Reshaping an antibody against a Pseudomonas heme-binding protein

We began with an antibody Fv, a pair of heavy and light variable domains, modelled against a largely helical face of a heme-binding protein from Pseudomonas. However plausible they seem, the structures and binding effects described here were all computed, and none was measured.

The target sequence was: MNELLRQQPTITLRLAMQALQAALEKAEEEQVRISLVVVDPSGLPIHSAHMDRAPRPSQDIALNKALTAVGFGIATQGWQARLEKCSEGVRQGLPLQRNMALFGGGAPFLHEGQVIGAIGVSGASEAVDGHCAEAAVERVSTLLGH

The starting design was: VH: QVQLQESGPGLVKPSETLSLTCTVSGFQYGYPGRHWVRQAPGKGLEWLGVILLFGETAYNTPFTSRLTISVDTSKNQFSLKLSSVTAADTAVYYCARDYITGMAHWGQGTLVTVSS VL: EIVLTQSPDFQSVTPKEKVTITCRASQSVSDYLHWYQQKPDQSPKLLIKHASTLVSGIPSRFSGSGSGTDFTLTINSLEAEDAATYYCQQDKSATETFGQGTKLEIK

Here is the predicted structure of the unmutated complex.
């Protein structure tokens, strides 16, 4: 129980490539141009793509969405409403933290209740970025036998 | 997965304090809202309140003077205290948990009857 | 406080029919509107989150749509086990609310 070491299941590059491909397919379907980043549980970027003509700021925003999703273990959609319940200090300060993106387009990958990585998507509307991230999550879930 | 279980007395006398505990088990991640919801016999769901990860609370307006939601992280529990109860507080009480959107996990519910 | 009004309060339906339940908010909740199913003597079960996202494990015959103030839950081909009471719920504001419920019966 009180272990000095922990085990951390981690998305492989092979699975990350499949996840990113699903999000790209969704972006093509939606006729948008996006940037995508997959990170491992520590926030290390392991796979990324930037579609031709995706907006330049999308590269950094996609990374921040992935880092936020992996850090909290939840999708980045919904944070605006959650902040309304937080203290004034949290509501004002949390969005100012480095690498924080508290709006849709980031989603964690889960396996047996553990966060194994996350994807961040940016370049379209918040909703469409979220749909692309969801496509990646669904692909990972399917490939892991969920 | 995440499981929630309500516990507490099923009978409370009028004017006393209703006290319930929700025990959370299973592996959990996120920034959870931990909710109490009740349902009077034959009626709809009524949201009572939530406690967030760092102890912030939000209570439904009619209950702000009577309701306290608290957490004991050492026991993986959160609790409800509703003071000055009347027969109108007779209901099934549910604990529930979100990850940020929607209450994804619910306890079984426990009936609390307020009667002399 | 944001009031959610569902329609209808009650509906008796035949299996295989398409069922539509509406939820109207007294002010905009954007897409912070969620749908729950509650069968007799059971806890509520989350079906749809954020107006239109189907929760994992929920049958594809369920779908949701809408944003702002007007939302719809659709069951495209009703099955007997779908007899239940359905609630919408918003968490846009700090004070969350449920709709009054819509009871579906078979037979």
């Amino acid at each position: 129980m009180n272990e000095l070491l922990r085990q951390q299941p981690t998305i492989t590059l092979r699975l990350a490539m499949q996840a990113l491909q699903a999000a790209l397919e969704k972006a093509e379907e939606e006729q948008v141009r996006i940037s995508l980043v997959v990170v491992d549980p520590s926030g290390l970027p392991i796979h990324s793509a930037h579609m031709d003509r995706a907006p330049r700021p999308s590269q950094d925003i996609a990374l921040n969405k992935a880092l936020t999703a992996v850090g909290f273990g939840i999708a980045t959609q919904g944070w605006q409403a959650r902040l309304e319940k937080c203290s004034e200090g949290v509501r004002q300060g949390l969005p100012l933290q480095r690498n924080m993106a508290l709006f849709g387009g980031g989603a964690p990958f889960l396996h047996e209740g553990q966060v194994i990585g996350a994807i961040g998507v940016s370049g379209a509307s918040e909703a469409v970025d979220g749909h692309c991230a969801e496509a990646a999550v669904e692909r990972v879930s399917t490939l892991l036998g969920h | 997965q995440v499981q929630l279980q309500e516990s507490g007395p099923g009978l409370v006398k009028p004017s006393e304090t209703l006290s319930l505990t929700c025990t959370v088990s299973g592996f959990q991640y996120g920034y959870p809202g931990r909710h109490w919801v009740r349902q009077a016999p034959g009626k709809g769901l009524e949201w009572l309140g939530v406690i967030l990860l760092f102890g912030e609370t939000a209570y439904n307006t009619p209950f702000t003077s009577r309701l306290t939601i608290s957490v004991d992280t050492s026991k993986n529990q959160f609790s409800l205290k509703l003071s000055s109860v009347t027969a109108a507080d007779t209901a099934v009480y549910y604990c529930a948990r979100d990850y940020i959107t929607g209450m994804a996990h619910w306890g079984q519910g426990t009936l609390v009857t307020v009667s002399s | 406080e944001i009031v959610l009004t569902q329609s209808p309060d009650f509906q008796s339906v035949t299996p295989k029919e398409k069922v539509t339940i509406t939820c109207r908010a007294s002010q905009s909740v954007s897409d912070y509107l969620h749908w729950y199913q509650q069968k007799p003597d059971q806890s509520p079960k989350l079906l749809i989150k954020h107006a239109s996202t189907l929760v994992s494990g929920i049958p594809s015959r369920f779908s949701g749509s809408g944003s702002g103030t007007d939302f719809t839950l659709t069951i495209n081909s009703l099955e007997a086990e779908d007899a239940a009471t359905y609630y919408c719920q918003q968490d846009k504001s700090a004070t969350e609310t449920f709709g009054q419920g819509t009871k579906l019966e078979i037979k």

With each chain numbered sequentially, rather than by an antibody convention, the first heavy loop placed Tyr29 against target Val115 and Tyr31 against target Phe72. In the third heavy loop, Asp98 formed a salt bridge with target Arg82, and Ile100 nestled nearby. The light chain reached from target Gln77 to Lys85. This design was our initial reference, meaning the best design so far, on which a variant was built and against which it was judged.

The binder with light His50Thr and light Glu96Tyr was a weaker predicted hit than the reference. The histidine had rested on target Gln77, and the glutamate had formed a salt bridge with target Lys85. Losing that charge pair may have hurt, but the variant could not be placed reliably, and the swaps were not tested separately.

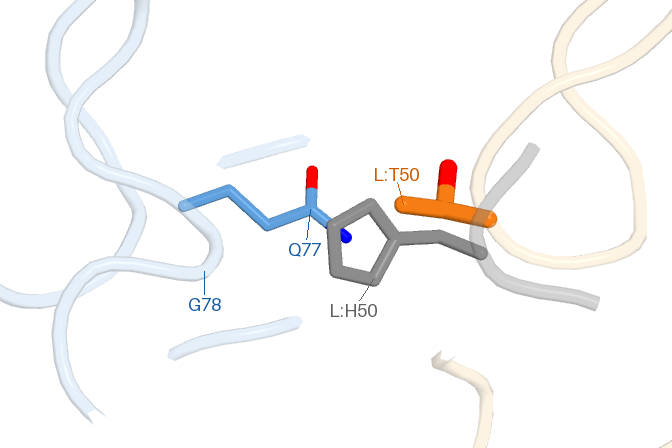
Light His50Thr is shown near target Gln77 and Gly78, with the old side chain gray, the new one orange and target residues blue. Here and below, any dashes link polar atoms that lie close in one sampled model; some don't hold up in repeat predictions, and the text doesn't count them.

With heavy Leu52Trp and heavy Ile100Asp, predicted binding went down. The leucine had lain against target Arg82 and Lys85, and the isoleucine against target Ile74, Gly78, Trp79 and Arg82. No dependable structure emerged, although burying a charge in that partly greasy patch could have been costly, as could the bulk of tryptophan.

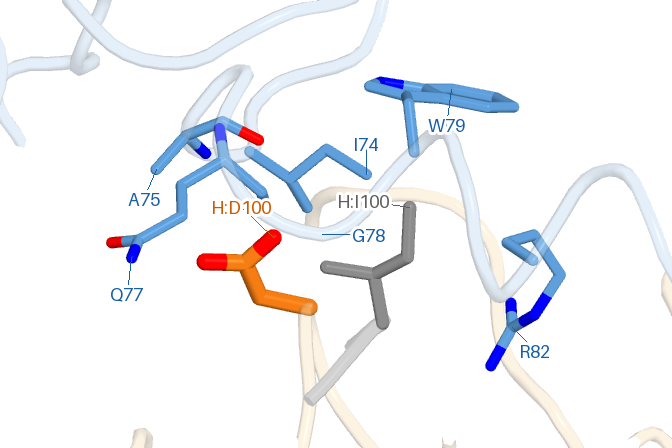
Heavy Ile100Asp is overlaid on the earlier pose, among target Ile74, Gly78, Trp79 and Arg82.

There was reason to expect that heavy Gly30Leu with heavy Glu56Phe made binding weaker. The glycine had shared a backbone hydrogen bond with target Phe72, while the glutamate had touched target Cys86. Glycine allows backbone shapes that leucine resists, so the loop may have been strained, but the new arrangement was too uncertain to tell.

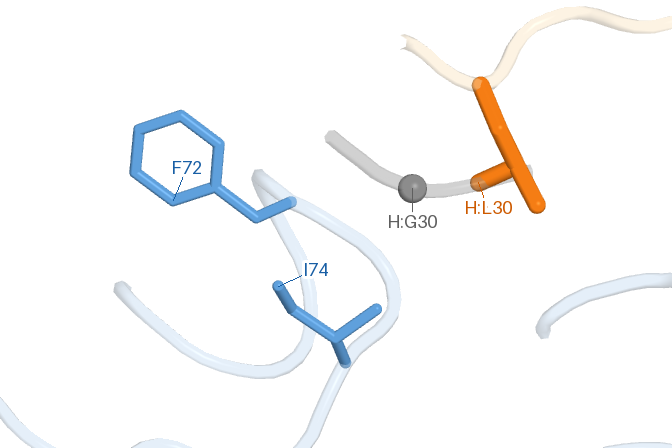
Heavy Gly30Leu is overlaid on the earlier pose beside target Phe72 and Ile74.

Carrying heavy Asp98Glu and light Ala94Ser, the binder formed a weaker modelled interaction than the reference. The aspartate had paired with target Arg82, and the alanine had only grazed target Glu84 and Lys85. Glutamate kept the charge, so perhaps its extra length mattered, though without a trustworthy pose neither swap could be blamed.

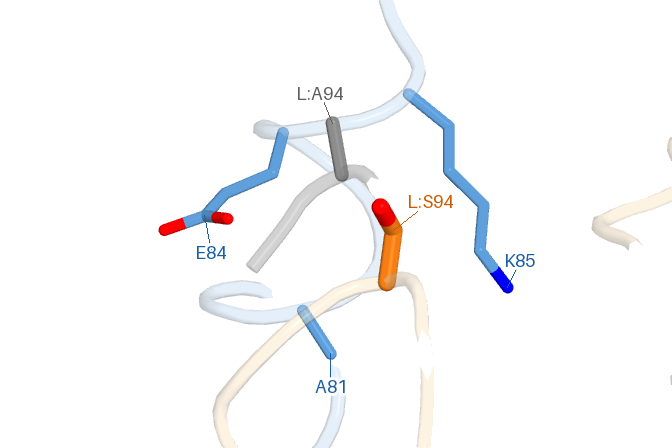
Light Ala94Ser appears with target Ala81, Glu84 and Lys85.

The heavy Tyr29Asp variant showed improved predicted binding and became the reference. Tyrosine had simply leaned on target Val115. Aspartate lay against both target Gln114 and Val115, hydrogen-bonded to the backbone of Val115, and made a backbone-to-backbone bond with target Gly113. A compact hydrogen-bond acceptor apparently suited this stretch of exposed backbone better than an aromatic ring.

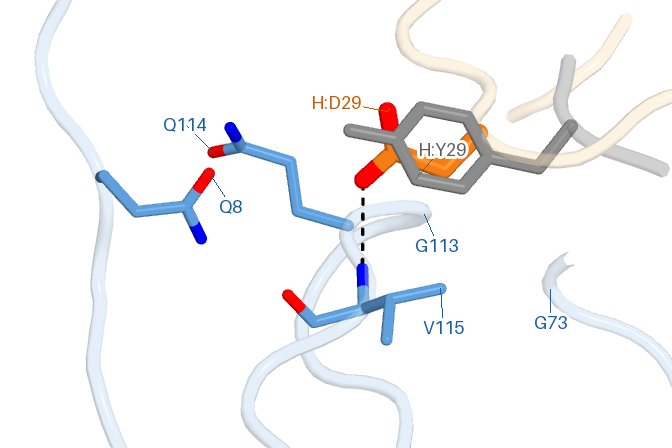
Heavy Tyr29Asp appears with target Gly113, Gln114 and Val115.

The binder with heavy Gly30Asn and heavy Ile100Glu was a weaker computed hit than the reference. Asparagine settled against target Gly73, which the glycine had only brushed. Glutamate gave up the isoleucine's contacts, touched target Ala75 and came close to target Glu134. Lost packing and repulsion between the acids offered a likely explanation.

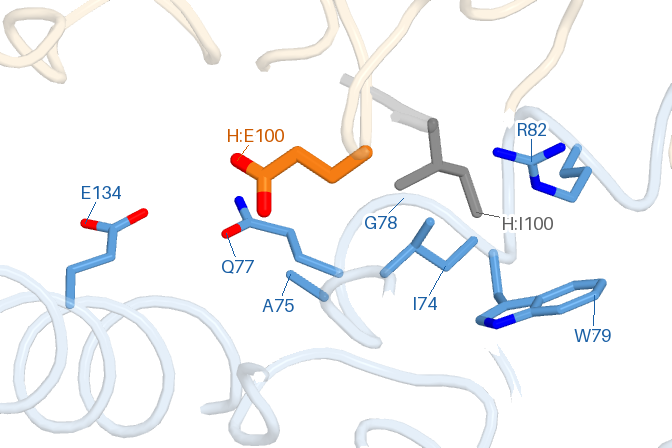
Heavy Ile100Glu is shown with target Ile74, Ala75, Trp79, Arg82 and Glu134.

When heavy Leu53Ile and light Ala94Tyr were made, predicted binding fell sharply. The leucine had contacted target Phe72, and the alanine had sat at the fringe of target Glu84 and Lys85. Tyrosine may have been too large there, but no reliable complex was available to confirm it.

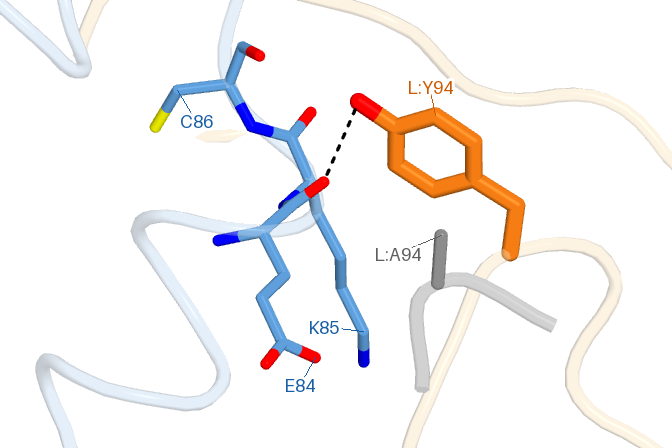
Light Ala94Tyr appears beside target Glu84, Lys85 and Cys86.

Heavy Asp29Arg with heavy Gly33Asp was expected to weaken binding. The new aspartate gained a salt bridge with target Arg82, but the arginine rested on target Leu110, without the hydrogen bonds to target Gly113 and Val115. The added charge pair seemingly could not make up for them.

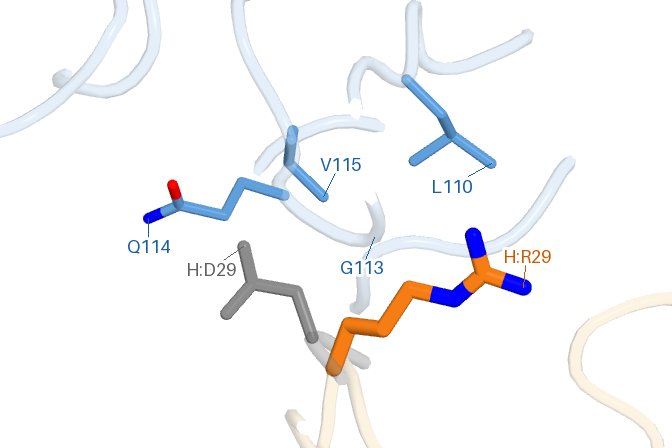
Heavy Asp29Arg is shown with target Leu110, Gly113, Gln114 and Val115.

Carrying heavy Ile100Ala and light Lys49Gly, the binder formed a stronger predicted interaction than the reference, and both swaps were kept. Alanine still touched target Ile74 and Gly78 but released Trp79 and Arg82. The framework lysine had only skimmed target Glu134, and glycine made no lasting contact. Meanwhile, heavy Tyr31 gained packing with target Ile74 and Trp79, and light Tyr32 bonded to the backbone of target Gln77, although light Glu96 lost its packing against target Lys85. Smaller side chains may have let their neighbours settle in.

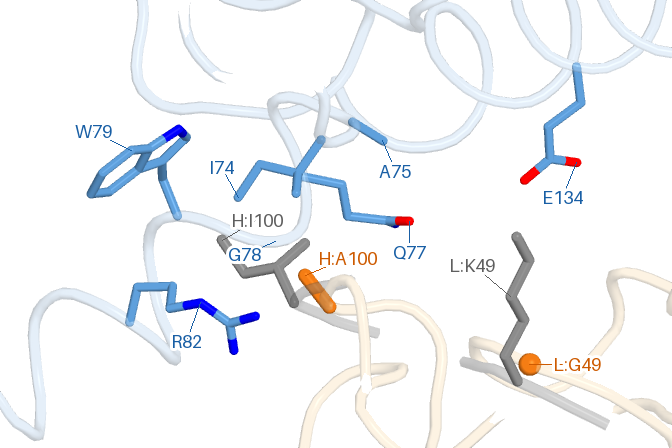
Heavy Ile100Ala and light Lys49Gly appear with target Ile74, Gly78, Trp79, Arg82 and Glu134.

The variant with heavy Gln28Thr and heavy Leu53Phe showed reduced predicted binding. Threonine nearly lost the glutamine's contact with target Gly113, while phenylalanine reached target Phe72, which the leucine no longer held. Heavy Tyr31 also shifted to Phe72, leaving target Ile74 and Trp79, so the new packing may have displaced something more useful.

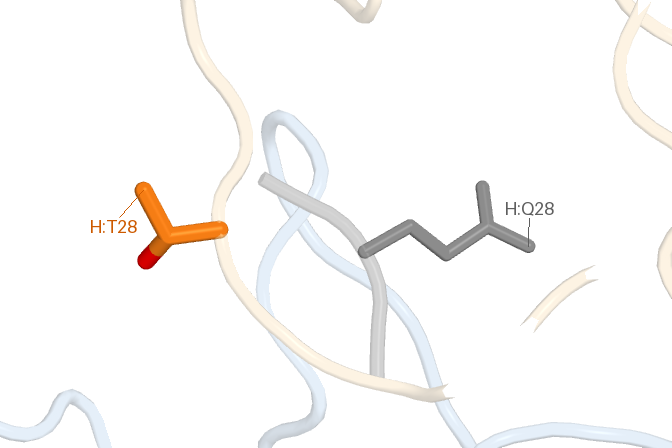
Heavy Gln28Thr is shown with the old binder overlaid on the new pose and no target residue near enough to draw.

The binder with heavy Asp29Tyr and heavy Ala100Asp was a far weaker predicted hit than the reference. It lost the aspartate bonded to target Gly113 and Val115, and put a charge where alanine had met target Ile74 and Gly78. Either could have hurt, and its placement remained unresolved.

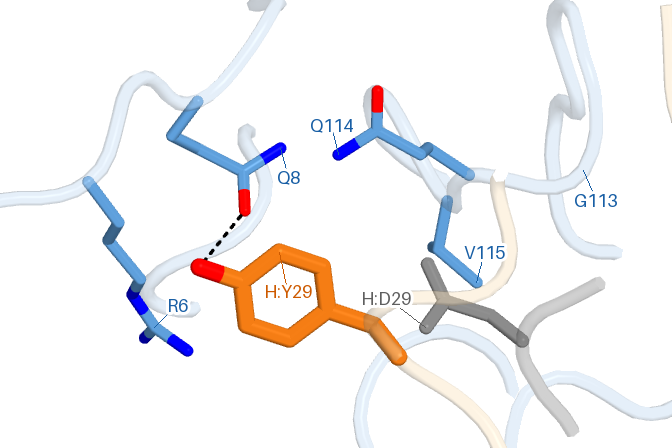
Heavy Asp29Tyr appears with target Arg6, Gln8 and Gly113 through Val115.

With heavy Asp29Tyr alone, computed binding also dropped steeply. Tyrosine bonded to the backbone of target Val70 and touched target Gly73 and Val115, but the hydrogen bonds to Gly113 and Val115 disappeared. Heavy Gln28, heavy Tyr31 and light Tyr32 lost contacts too, suggesting that the aspartate had helped position the wider interface.

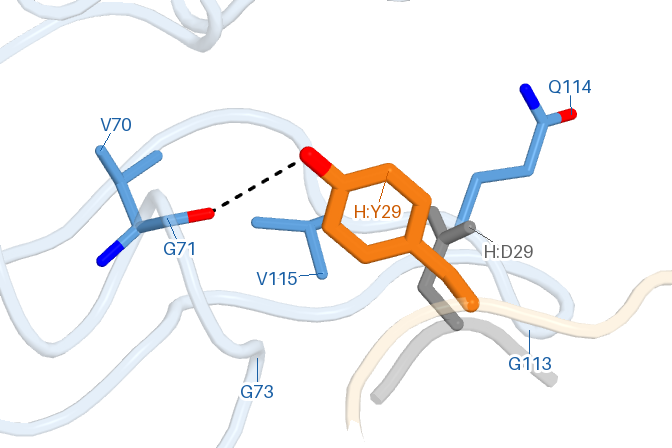
Heavy Asp29Tyr is shown with target Val70, Gly73 and Gly113 through Val115.

There was reason to expect that heavy Asp29Leu made binding much weaker. Leucine retained packing against target Val115 but made none of the aspartate's hydrogen bonds, and the same outlying contacts fell away. Since leucine roughly resembles aspartate in shape, this pointed to polar chemistry as the important feature.

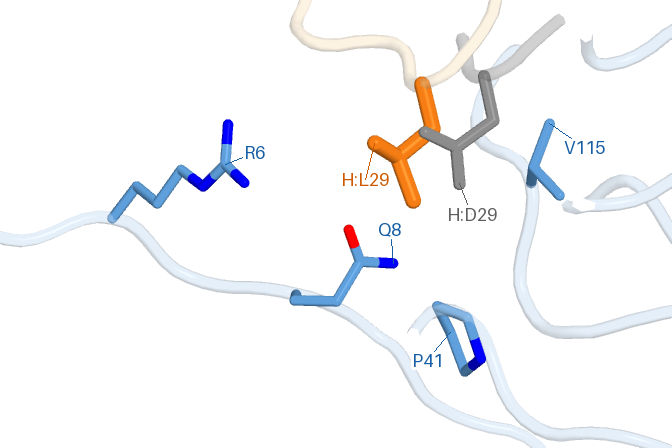
Heavy Asp29Leu appears near target Arg6, Gln8, Pro41 and Val115, with the old binder overlaid on the new pose.

Carrying heavy Ala58Asp, the binder formed a far weaker modelled interaction than the reference. Alanine had sat against target Lys85, so an acid might have seemed attractive, yet the variant had no convincing pose. Perhaps the spot was too tight or too shielded from water for a carboxylate.

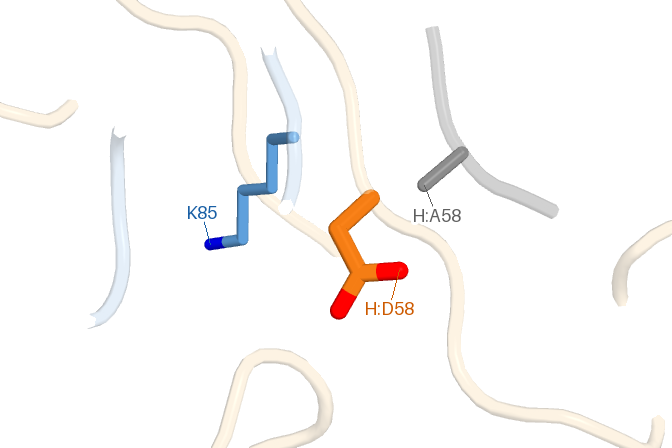
Heavy Ala58Asp is shown beside target Lys85.

The variant with heavy Asp29Glu and light Tyr32Val showed improved predicted binding, and both swaps were kept. Glutamate preserved the aspartate's contacts with target Gly113 through Val115. Valine surrendered the tyrosine's contacts with target Gln77 and Gln80 and scarcely reached Ala81. Elsewhere, heavy Phe27 left target Gln114, while light Asp91 gained a salt bridge with target Lys85. That bridge may have outweighed the losses, but neither swap could be credited alone.

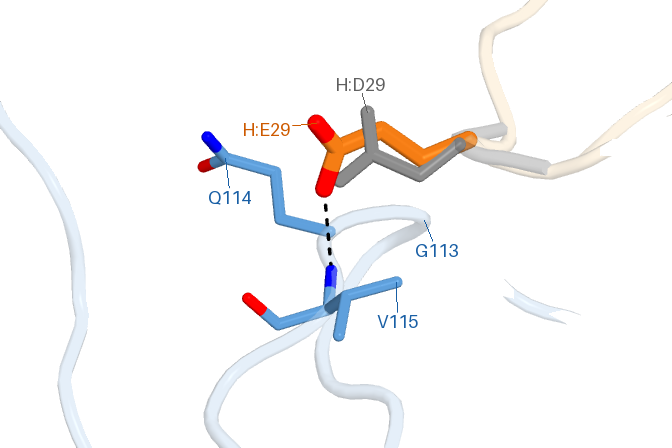
Heavy Asp29Glu appears with target Gly113, Gln114 and Val115.

This was the best design overall, differing from the start by heavy Tyr29Glu, heavy Ile100Ala, light Tyr32Val and light Lys49Gly. Its predicted binding was far better than the starting design's, with moderate confidence in the modelled interface.

Its sequence was: VH: QVQLQESGPGLVKPSETLSLTCTVSGFQEGYPGRHWVRQAPGKGLEWLGVILLFGETAYNTPFTSRLTISVDTSKNQFSLKLSSVTAADTAVYYCARDYATGMAHWGQGTLVTVSS VL: EIVLTQSPDFQSVTPKEKVTITCRASQSVSDVLHWYQQKPDQSPKLLIGHASTLVSGIPSRFSGSGSGTDFTLTINSLEAEDAATYYCQQDKSATETFGQGTKLEIK

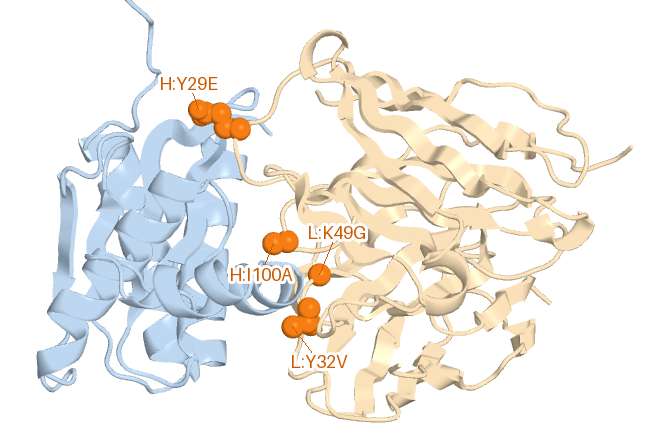
The whole final complex is shown with the target pale blue, the binder pale orange and the changed side chains as orange spheres.

So what did this target want? Most clearly, the predictions favored aspartate or glutamate at heavy position 29, hydrogen-bonded to the target backbone at Gly113 and Val115. Around target Ile74, Gly78 and Trp79, they favored the aromatic heavy Tyr31 beside a small nonpolar residue at heavy position 100, although that alanine, like the smaller residues at light positions 32 and 49, won only as part of a pair. Acids met the target's positive charges, heavy Asp98 at Arg82 and light Asp91 and Glu96 at Lys85, while heavy Val50, Leu52 and Ala58 supplied nonpolar packing against that lysine.

The predictions argued against tyrosine or leucine at heavy position 29 and against aspartate at heavy position 58, despite the neighbouring target lysine. More tentatively, from paired swaps, they discouraged arginine at heavy position 29, acids at heavy position 100, replacing heavy Gly30, and adding bulk at light position 94.